# Mutating an antibody Fv against MntR

The target is the transcriptional regulator MntR: MITKSVEDYLEAIYNLIEKKGYARTIDIANHLKIRSTSVTEMLQKLDKEGFIIYEKYRGIKLTSKGEEIAKSVKKRHEILARFLEILGVEREIAEEDACSIEHSVHPETMERLSKFVEFVSSAPKDPKWLEHFEHYVRTGEHPECE

The starting Fv, with heavy chain (HC) and light chain (LC) each numbered sequentially: VH: QVQLVQSGAEVKKPGSSVKVSCKASGGSFSYTPLSWVRQAPGQGLEWMGWILELFDKTNYAQKFQGRVIITADESSNTAYMELNSLKSEDTAVYYCAKGSQFYPRGRGPSGSEYKMIWGQGTMVTVSS VL: DIVLTQTPLSLPVSLGDQASISCRSSQSLLDSDGDDDFHWYLQKPGQSPKLLIYKVSNRASGVPDRFSGSGSGTDFTLKISRVEAEDLGVYFCSQTDYSGRMTFGAGTKLELK

The two are predicted to dock like this:
Amino acid sequence: MITKSVEDYLEAIYNLIEKKGYARTIDIANHLKIRSTSVTEMLQKLDKEGFIIYEKYRGIKLTSKGEEIAKSVKKRHEILARFLEILGVEREIAEEDACSIEHSVHPETMERLSKFVEFVSSAPKDPKWLEHFEHYVRTGEHPECE
Amino acid sequence: QVQLVQSGAEVKKPGSSVKVSCKASGGSFSYTPLSWVRQAPGQGLEWMGWILELFDKTNYAQKFQGRVIITADESSNTAYMELNSLKSEDTAVYYCAKGSQFYPRGRGPSGSEYKMIWGQGTMVTVSS
Amino acid sequence: DIVLTQTPLSLPVSLGDQASISCRSSQSLLDSDGDDDFHWYLQKPGQSPKLLIYKVSNRASGVPDRFSGSGSGTDFTLKISRVEAEDLGVYFCSQTDYSGRMTFGAGTKLELK
């Protein structure tokens, strides 16, 4: 069973490796804002379960199994963060809220969100209904037809 | 701010293939389409297709359908355009280009600032 | 298929002249929202295209106010009130359709007489 905590760790490891080329225990602890001892305990568990290869003093590598999960979580994160930005949420807040939500969303909901974000993102310009939505947010009223 | 850096010039024989890369730096290109556009010497600009990497979605101009393959590698933040069965008329500068991300509320749909970022171009010469 | 027809293809000028470039679309570019997804680019020798005017009349960041765009539907115009040396190059009109396909005009070369 893949837990929220396991997903958080695998995503953090993936992002650190992508950004820096490596992931160390201290980097993960700082990223997740938790104690290094808790990180070490989880890394040992992830290694035992085949999600990572953990060698003390040599850093951390994802296995194929771990990488697949991390990529899936990152994709869910990106879709959720983008959806929130489309609604008009500031980018930094959208990123934080996406982190909070991404582990709790059912596959059916994620599928619909993914198609919605794809629909908006593949358009050459912002849709008129978003302009109407922004008007409603500002005034509490639907825009008049012209 | 995203910058697009393309691979170097290539000289190819007719019937061969070319694969041009476009690496994004200073951000990600996964949220909006990345287009490939070419320009033959002394000619105008011709759109070839786009990719929306987050969704593995591509769209090709009819003229290039069956000859062009546009791909992306998220881990290296790089898009690729492969053009097969090259002819002399494929001699051109090949550009990647990307529009800016959708802006946050307050800079949203109406009155949004629009940006288009272009790579430096890659000269592909097809000659015998 | 949308065709953009630019005129003229070559526009010789003296520095300080006013310049005007036209672009005509084979179909109306007004979308259901009443907006034209129509843009102007400038390409200087040896460089990639640079966005000049977006959505008909909006100047891109850093573009001087001597550039103005106008038009609607099928007919669009780019004007330069006082041509400077840095304005020389090839100007392209462009549109993007609902599928994200881009179409470009053939270009107008702004050059010294």
């Amino acid at each position: 069973m893949i837990t929220k905590s396991v997903e958080d760790y695998l995503e953090a490891i993936y992002n650190l490796i992508e950004k820096k080329g490596y992931a160390r225990t201290i980097d993960i602890a700082n990223h997740l804002k938790i104690r290094s001892t808790s990180v070490t305990e989880m890394l040992q568990k992830l290694d035992k379960e085949g999600f990572i290869i953990y060698e003390k003093y040599r850093g951390i590598k994802l296995t194929s199994k771990g990488e697949e999960i991390a990529k899936s979580v990152k994709k869910r994160h990106e879709i959720l963060a983008r959806f929130l930005e489309i609604l008009g949420v500031e980018r930094e807040i959208a990123e934080e809220d996406a982190c909070s939500i991404e582990h709790s969303v059912h596959p059916e909901t994620m599928e619909r969100l993914s198609k919605f974000v794809e629909f908006v993102s593949s358009a050459p310009k912002d849709p008129k209904w978003l302009e109407h939505f922004e008007h409603y947010v500002r005034t509490g009223e639907h825009p008049e037809c012209e | 701010q995203v910058q697009l850096v393309q691979s170097g010039a290539e000289v190819k024989k007719p019937g061969s293939s070319v694969k041009v890369s476009c690496k994004a730096s200073g951000g990600s290109f996964s949220y909006t389409p990345l287009s490939w556009v070419r320009q033959a010497p002394g000619q105008g600009l011709e759109w070839m297709g786009w990719i929306l990497e987050l969704f593995d979605k591509t769209n090709y101009a009819q003229k290039f359908q069956g000859r062009v393959i546009i791909t992306a590698d998220e881990s290296s933040n790089t898009a690729y355009m492969e053009l097969n069965s090259l002819k002399s008329e494929d001699t051109a500068v090949y550009y990647c280009a990307k529009g800016s991300q959708f802006y946050p509320r307050g800079r949203g749909p109406s009155g949004s600032e629009y940006k288009m970022i272009w790579g430096q171009g890659t000269m592909v010469t097809v000659s015998s | 298929d949308i065709v953009l027809t630019q005129t003229p293809l070559s526009l010789p000028v003296s520095l300080g002249d006013q310049a005007s470039i036209s672009c005509r679309s084979s179909q109306s570019l007004l979308d259901s929202d009443g907006d034209d997804d129509f843009h102007w680019y400038l390409q200087k020798p040896g460089q990639s295209p640079k966005l000049l005017i977006y959505k008909v009349s909006n100047r891109a960041s850093g573009v001087p106010d001597r550039f103005s765009g106008s038009g609607s539907g099928t007919d669009f115009t780019l004007k330069i009130s006082r041509v400077e040396a840095e304005d020389l190059g090839v100007y392209f009109c462009s549109q993007t359709d609902y599928s994200g396909r881009m179409t470009f005009g053939a270009g107008t070369k702004l050059e010294l007489k």

All structures and binding outcomes here are computer predictions, not measurements.

## HC G99R

HC G99, in CDR-H3, had no steady contact with MntR. With arginine there, predicted binding rose, and the mutant became the baseline.

HC R99 hydrogen-bonded to the backbone of MntR A123. The pose also shifted, and HC D56 gained a salt bridge to MntR K75. Arginine's long reach probably let it anchor on an exposed loop backbone, though the shift may have contributed too.

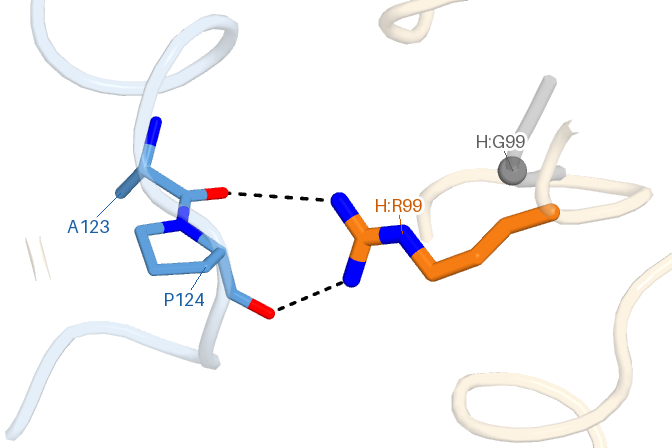
HC G99R near MntR A123 and P124, with the old side chain in gray, the new one in orange and target residues in blue. Only one of the repeated predictions is pictured each time, with dashes for its possible hydrogen bonds; the text counts only contacts that most of the models share.

## HC Q101W + HC S110G

Neither of these CDR-H3 residues touched the target consistently. Relative to the baseline, modelled binding improved, and both mutations were carried forward.

HC W101 packed against MntR R82, I86 and S121 and hydrogen-bonded to E85, while HC G110 remained out of contact. Tryptophan offers a broad face and an NH donor, a plausible match for this partly greasy, partly charged helical surface. Because the mutations came together, neither could take sole credit.

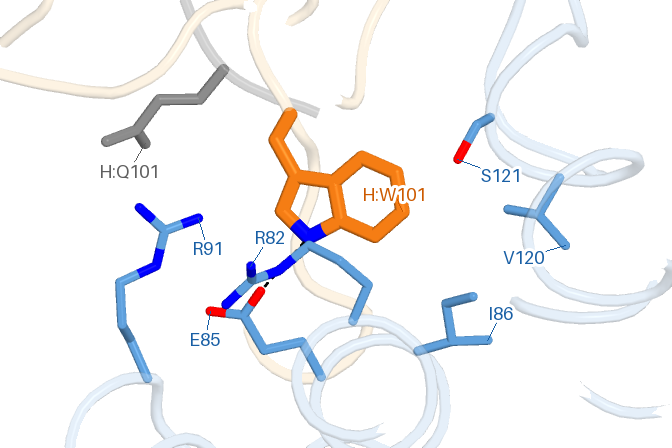
HC Q101W with MntR R82, E85, I86 and S121.

## HC W101Y

Next came tyrosine in place of the CDR-H3 tryptophan that lay against MntR R82, E85, I86 and S121. Predicted affinity was lowered, and tryptophan stayed.

HC Y101 kept only the packing on R82. Its smaller ring apparently could not span the patch or reproduce the hydrogen bond to E85, so being aromatic was not enough.

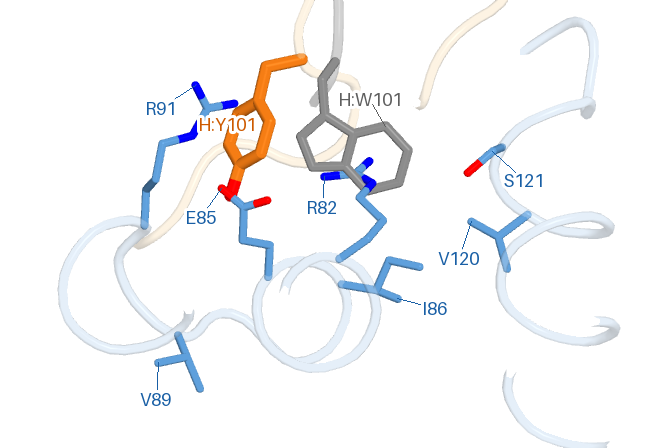
HC W101Y with MntR R82, E85, I86 and S121.

## LC Y98R

LC Y98, in CDR-L3, only grazed MntR S122 and P124. After the swap, the modelled complex was about as strong as before, and the baseline was kept.

LC R98 just brushed P124, and LC D37 lost its packing on MntR K125. Neither side chain engaged much, which probably explains the indifference.

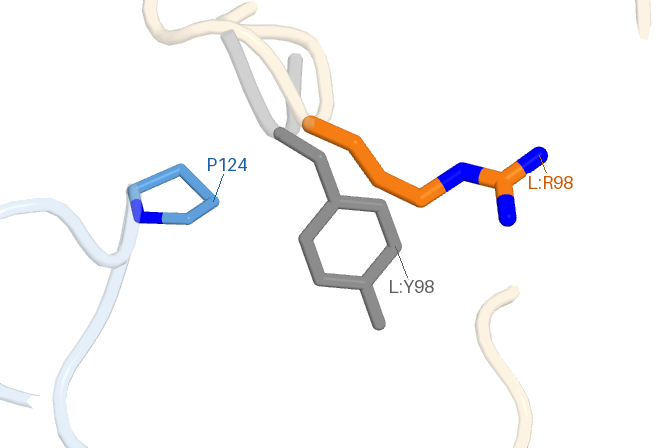
LC Y98R beside MntR P124.

## HC R99N

This mutant replaced the CDR-H3 arginine that hydrogen-bonded to the MntR A123 backbone. Given asparagine, predicted binding dropped, and the mutation was discarded.

HC N99 only skimmed MntR P124. HC W101 also lost its packing on MntR S121, and framework residue HC E74 lost a salt bridge to MntR K74. Asparagine can donate hydrogen bonds, but it was probably too short to make this one.

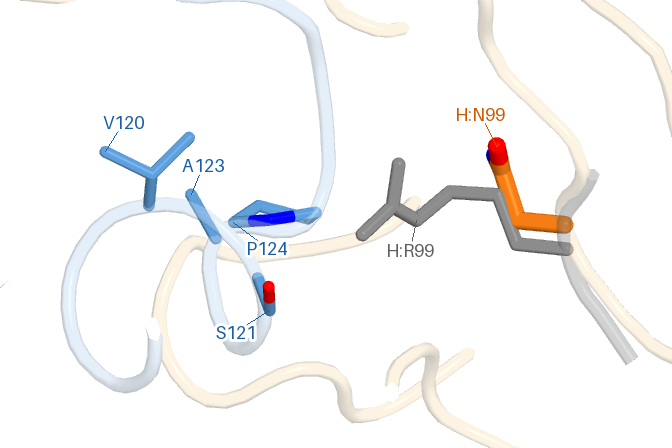
HC R99N near MntR S121, A123 and P124.

## HC R99Y

The same arginine, with its bond to A123, was then exchanged for tyrosine. Computed binding deteriorated against the baseline, so arginine remained.

HC Y99 packed on MntR P124 but missed the A123 backbone, and HC Y31 lost a hydrogen bond to MntR R91. Taken with asparagine, this suggested that the position needed a long, flexible donor, and that bulk was no substitute.

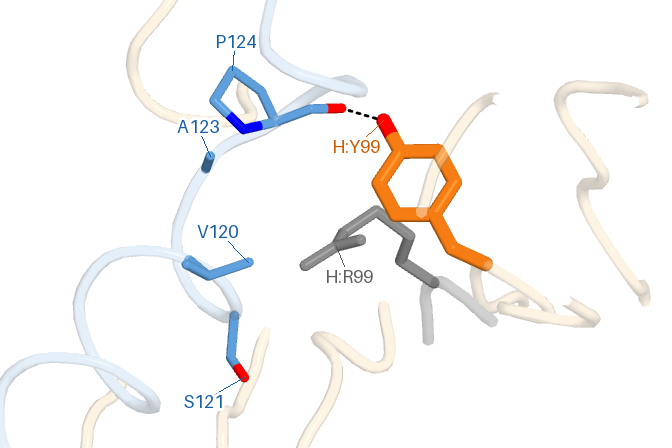
HC R99Y near MntR S121, A123 and P124.

## HC L54M + LC T96S

HC L54, in CDR-H2, packed on MntR K75 and E78 and made a backbone hydrogen bond to K75. LC T96, in CDR-L3, rested on MntR P124. The pair lowered the expected affinity and was set aside.

HC M54 packed on E78 and I79 but let go of K75, while LC S96 still touched P124. Branched leucine may have seated CDR-H2 against the helix better than flexible methionine, but losing threonine's methyl group could also have mattered.

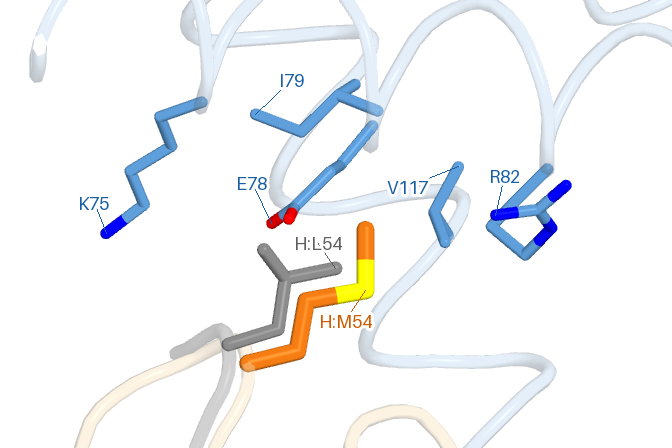
HC L54M with MntR K75, E78 and I79.

## HC F55N

HC F55, in CDR-H2, nestled among MntR I79, S114, V117 and E118. With asparagine, the predicted complex weakened sharply, and phenylalanine was retained.

The mutant had no reliable pose, so its contacts could not be read. The ring had covered a largely nonpolar patch between helices, which a small polar amide would probably fill poorly.

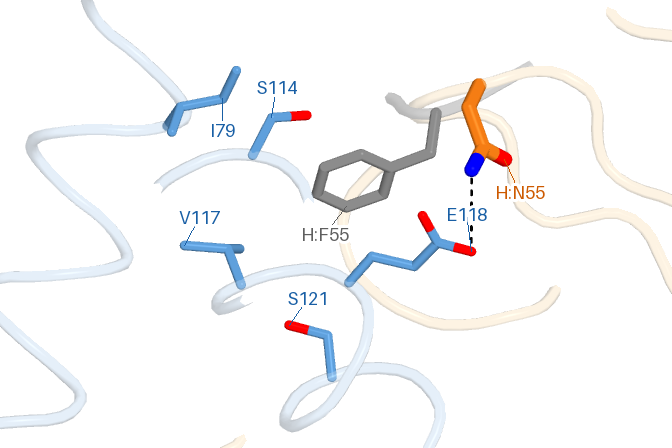
HC F55N with MntR I79, S114, V117 and E118.

## HC Y31K + LC D35Q

HC Y31, in CDR-H1, packed on MntR R82, hydrogen-bonded to R91 and made a backbone hydrogen bond to S121. LC D35, in CDR-L1, formed a salt bridge with MntR K128. Predicted binding dropped, and neither mutation was kept.

HC K31 gained salt bridges to MntR E85 and E95 and still contacted R82, but it put a positive charge beside that arginine and lost the R91 and S121 bonds. LC Q35 gave up the salt bridge for glancing contacts. Either mutation could have been responsible, and the new ion pairs evidently did not cover the losses.

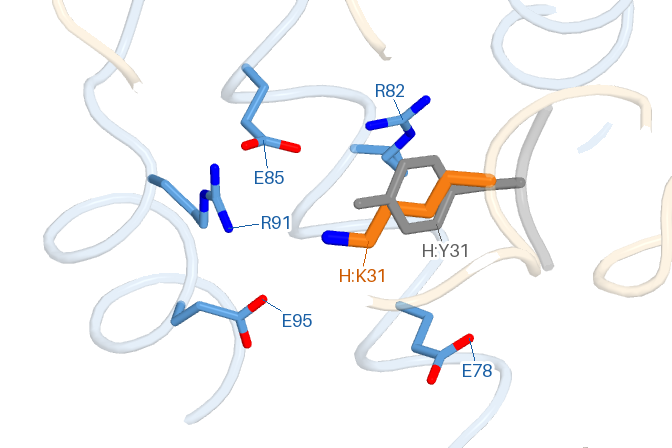
HC Y31K with MntR R82, E85, R91 and E95.

## HC F55H + HC R99T

This mutant changed both the CDR-H2 ring on MntR I79, S114, V117 and E118 and the CDR-H3 arginine bonded to A123. Modelled binding deteriorated severely, and the baseline stood.

No dependable pose emerged. Histidine is more polar than phenylalanine, and threonine is far shorter than arginine, so both anchors may have failed. That reading fitted the earlier mutants at these positions, although the blame could not be divided.

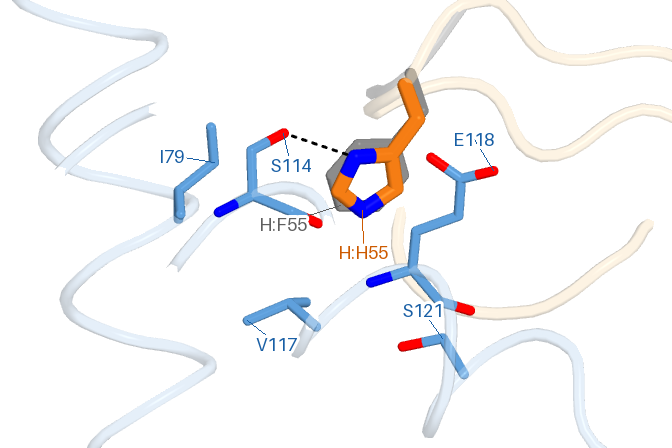
HC F55H with MntR I79, S114, V117 and E118.

## LC G100P

LC G100, in CDR-L3, made no lasting contact with the target. Proline raised the predicted affinity, and this mutant became the baseline.

LC P100 packed on MntR S122. Around MntR K125, HC Y114 gained packing and LC D33 a salt bridge, while LC D37 lost its contact. HC E113 also came close to the like-charged MntR D126. Proline probably added a small packing surface and may have stiffened CDR-L3 in a useful shape.

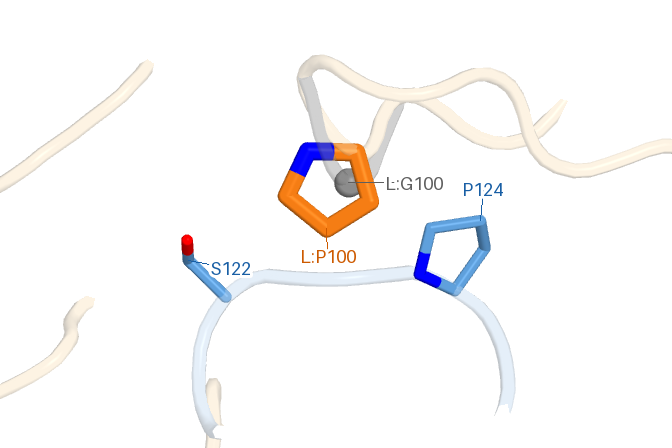
LC G100P near MntR S122 and P124.

## HC R105K + HC Y114L

In CDR-H3, HC R105 packed on MntR G88 and hydrogen-bonded to its backbone, while HC Y114 lay against MntR K125. With both replaced, the complex was predicted to hold about as well as before, and the baseline was unchanged.

HC K105 only grazed MntR E90, and HC L114 only grazed P124. Meanwhile, HC P33 gained packing on MntR S122, as did HC F55 on I79. The original contacts may have been dispensable, or these gains may have offset their loss.

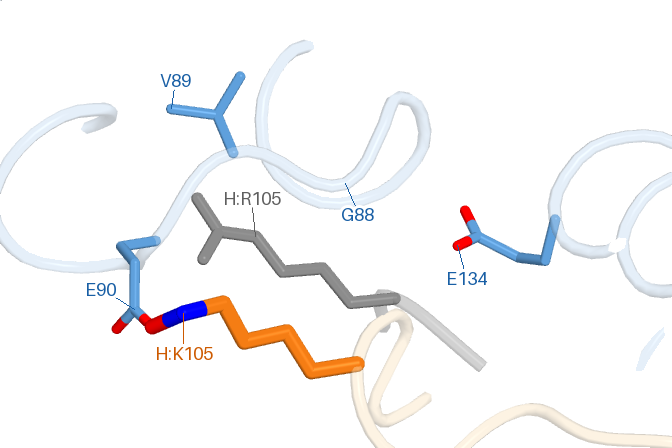
HC R105K near MntR G88 and E90.

## HC P33R

HC P33, in CDR-H1, lightly touched MntR S121 and S122. Given arginine, computed binding dropped, so proline stayed.

HC R33 hydrogen-bonded to the backbone of MntR A123, already the partner of HC R99. The salt bridge from HC D56 to MntR K75 disappeared, as did the packing of HC Y114 on K125. Another arginine may have crowded this spot, or removing proline may have loosened the loop.

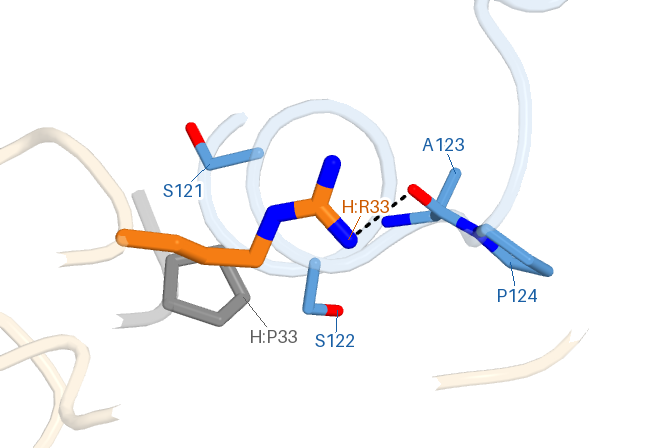
HC P33R near MntR S121, S122 and A123.

## HC E113S

HC E113, in CDR-H3, packed on MntR K125 and D126, with its negative charge close to the aspartate's. Predicted binding persisted essentially unchanged, and the mutation was not adopted.

HC S113 hydrogen-bonded to D126, and HC Y114 gained contacts with the same residue. Trading repulsion for a hydrogen bond looked helpful, and the contacts did not explain why it brought no clear gain.

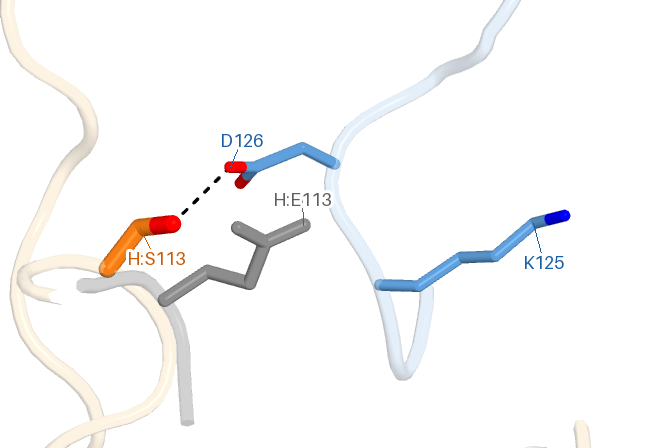
HC E113S with MntR K125 and D126.

## The resulting design

The best design carried HC G99R + HC Q101W + HC S110G + LC G100P: VH: QVQLVQSGAEVKKPGSSVKVSCKASGGSFSYTPLSWVRQAPGQGLEWMGWILELFDKTNYAQKFQGRVIITADESSNTAYMELNSLKSEDTAVYYCAKRSWFYPRGRGPGGSEYKMIWGQGTMVTVSS VL: DIVLTQTPLSLPVSLGDQASISCRSSQSLLDSDGDDDFHWYLQKPGQSPKLLIYKVSNRASGVPDRFSGSGSGTDFTLKISRVEAEDLGVYFCSQTDYSPRMTFGAGTKLELK

Its predicted binding was far better than that of the starting Fv, with moderate confidence in the modelled interface.

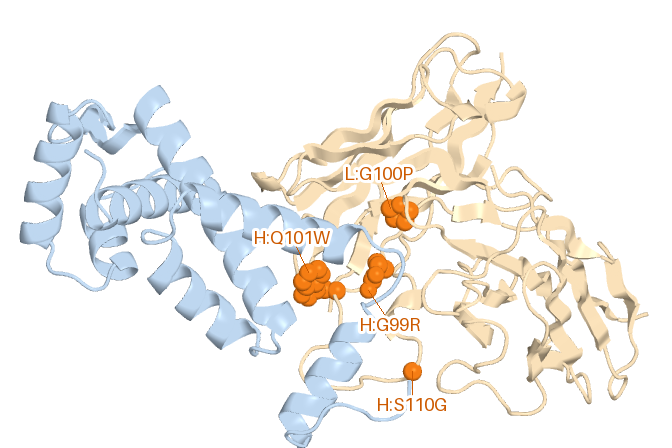
The whole final complex, with MntR in pale blue, the Fv in pale orange and side chains that differ from the start as orange spheres.

## What MntR wants from a binder

On the MntR helices, the predictions favored large, nonpolar rings: phenylalanine at HC 55 against S114, V117 and E118, and tryptophan at HC 101 across R82, I86 and S121, with a hydrogen bond to E85. Along the adjoining target loop, they favored arginine at HC 99, which reached the A123 backbone and, in the final model, paired with D126. Proline suited LC 100, next to MntR S122.

Charged partners rounded out the modelled interface: HC D56 for MntR K75, HC K57 for E118, and the CDR-L1 aspartates for K125 and K128. HC Y31 and HC L54 looked worth keeping, although each was only changed alongside another residue.

The predictions argued against a polar residue at HC 55, a smaller ring at HC 101, a short or aromatic side chain at HC 99, and arginine at HC 33. LC 98 and HC 113 tolerated the substitutions tried, as did HC 105 and HC 114 together. A new salt bridge or hydrogen bond did not reliably improve predicted binding, especially when existing contacts were lost along the way.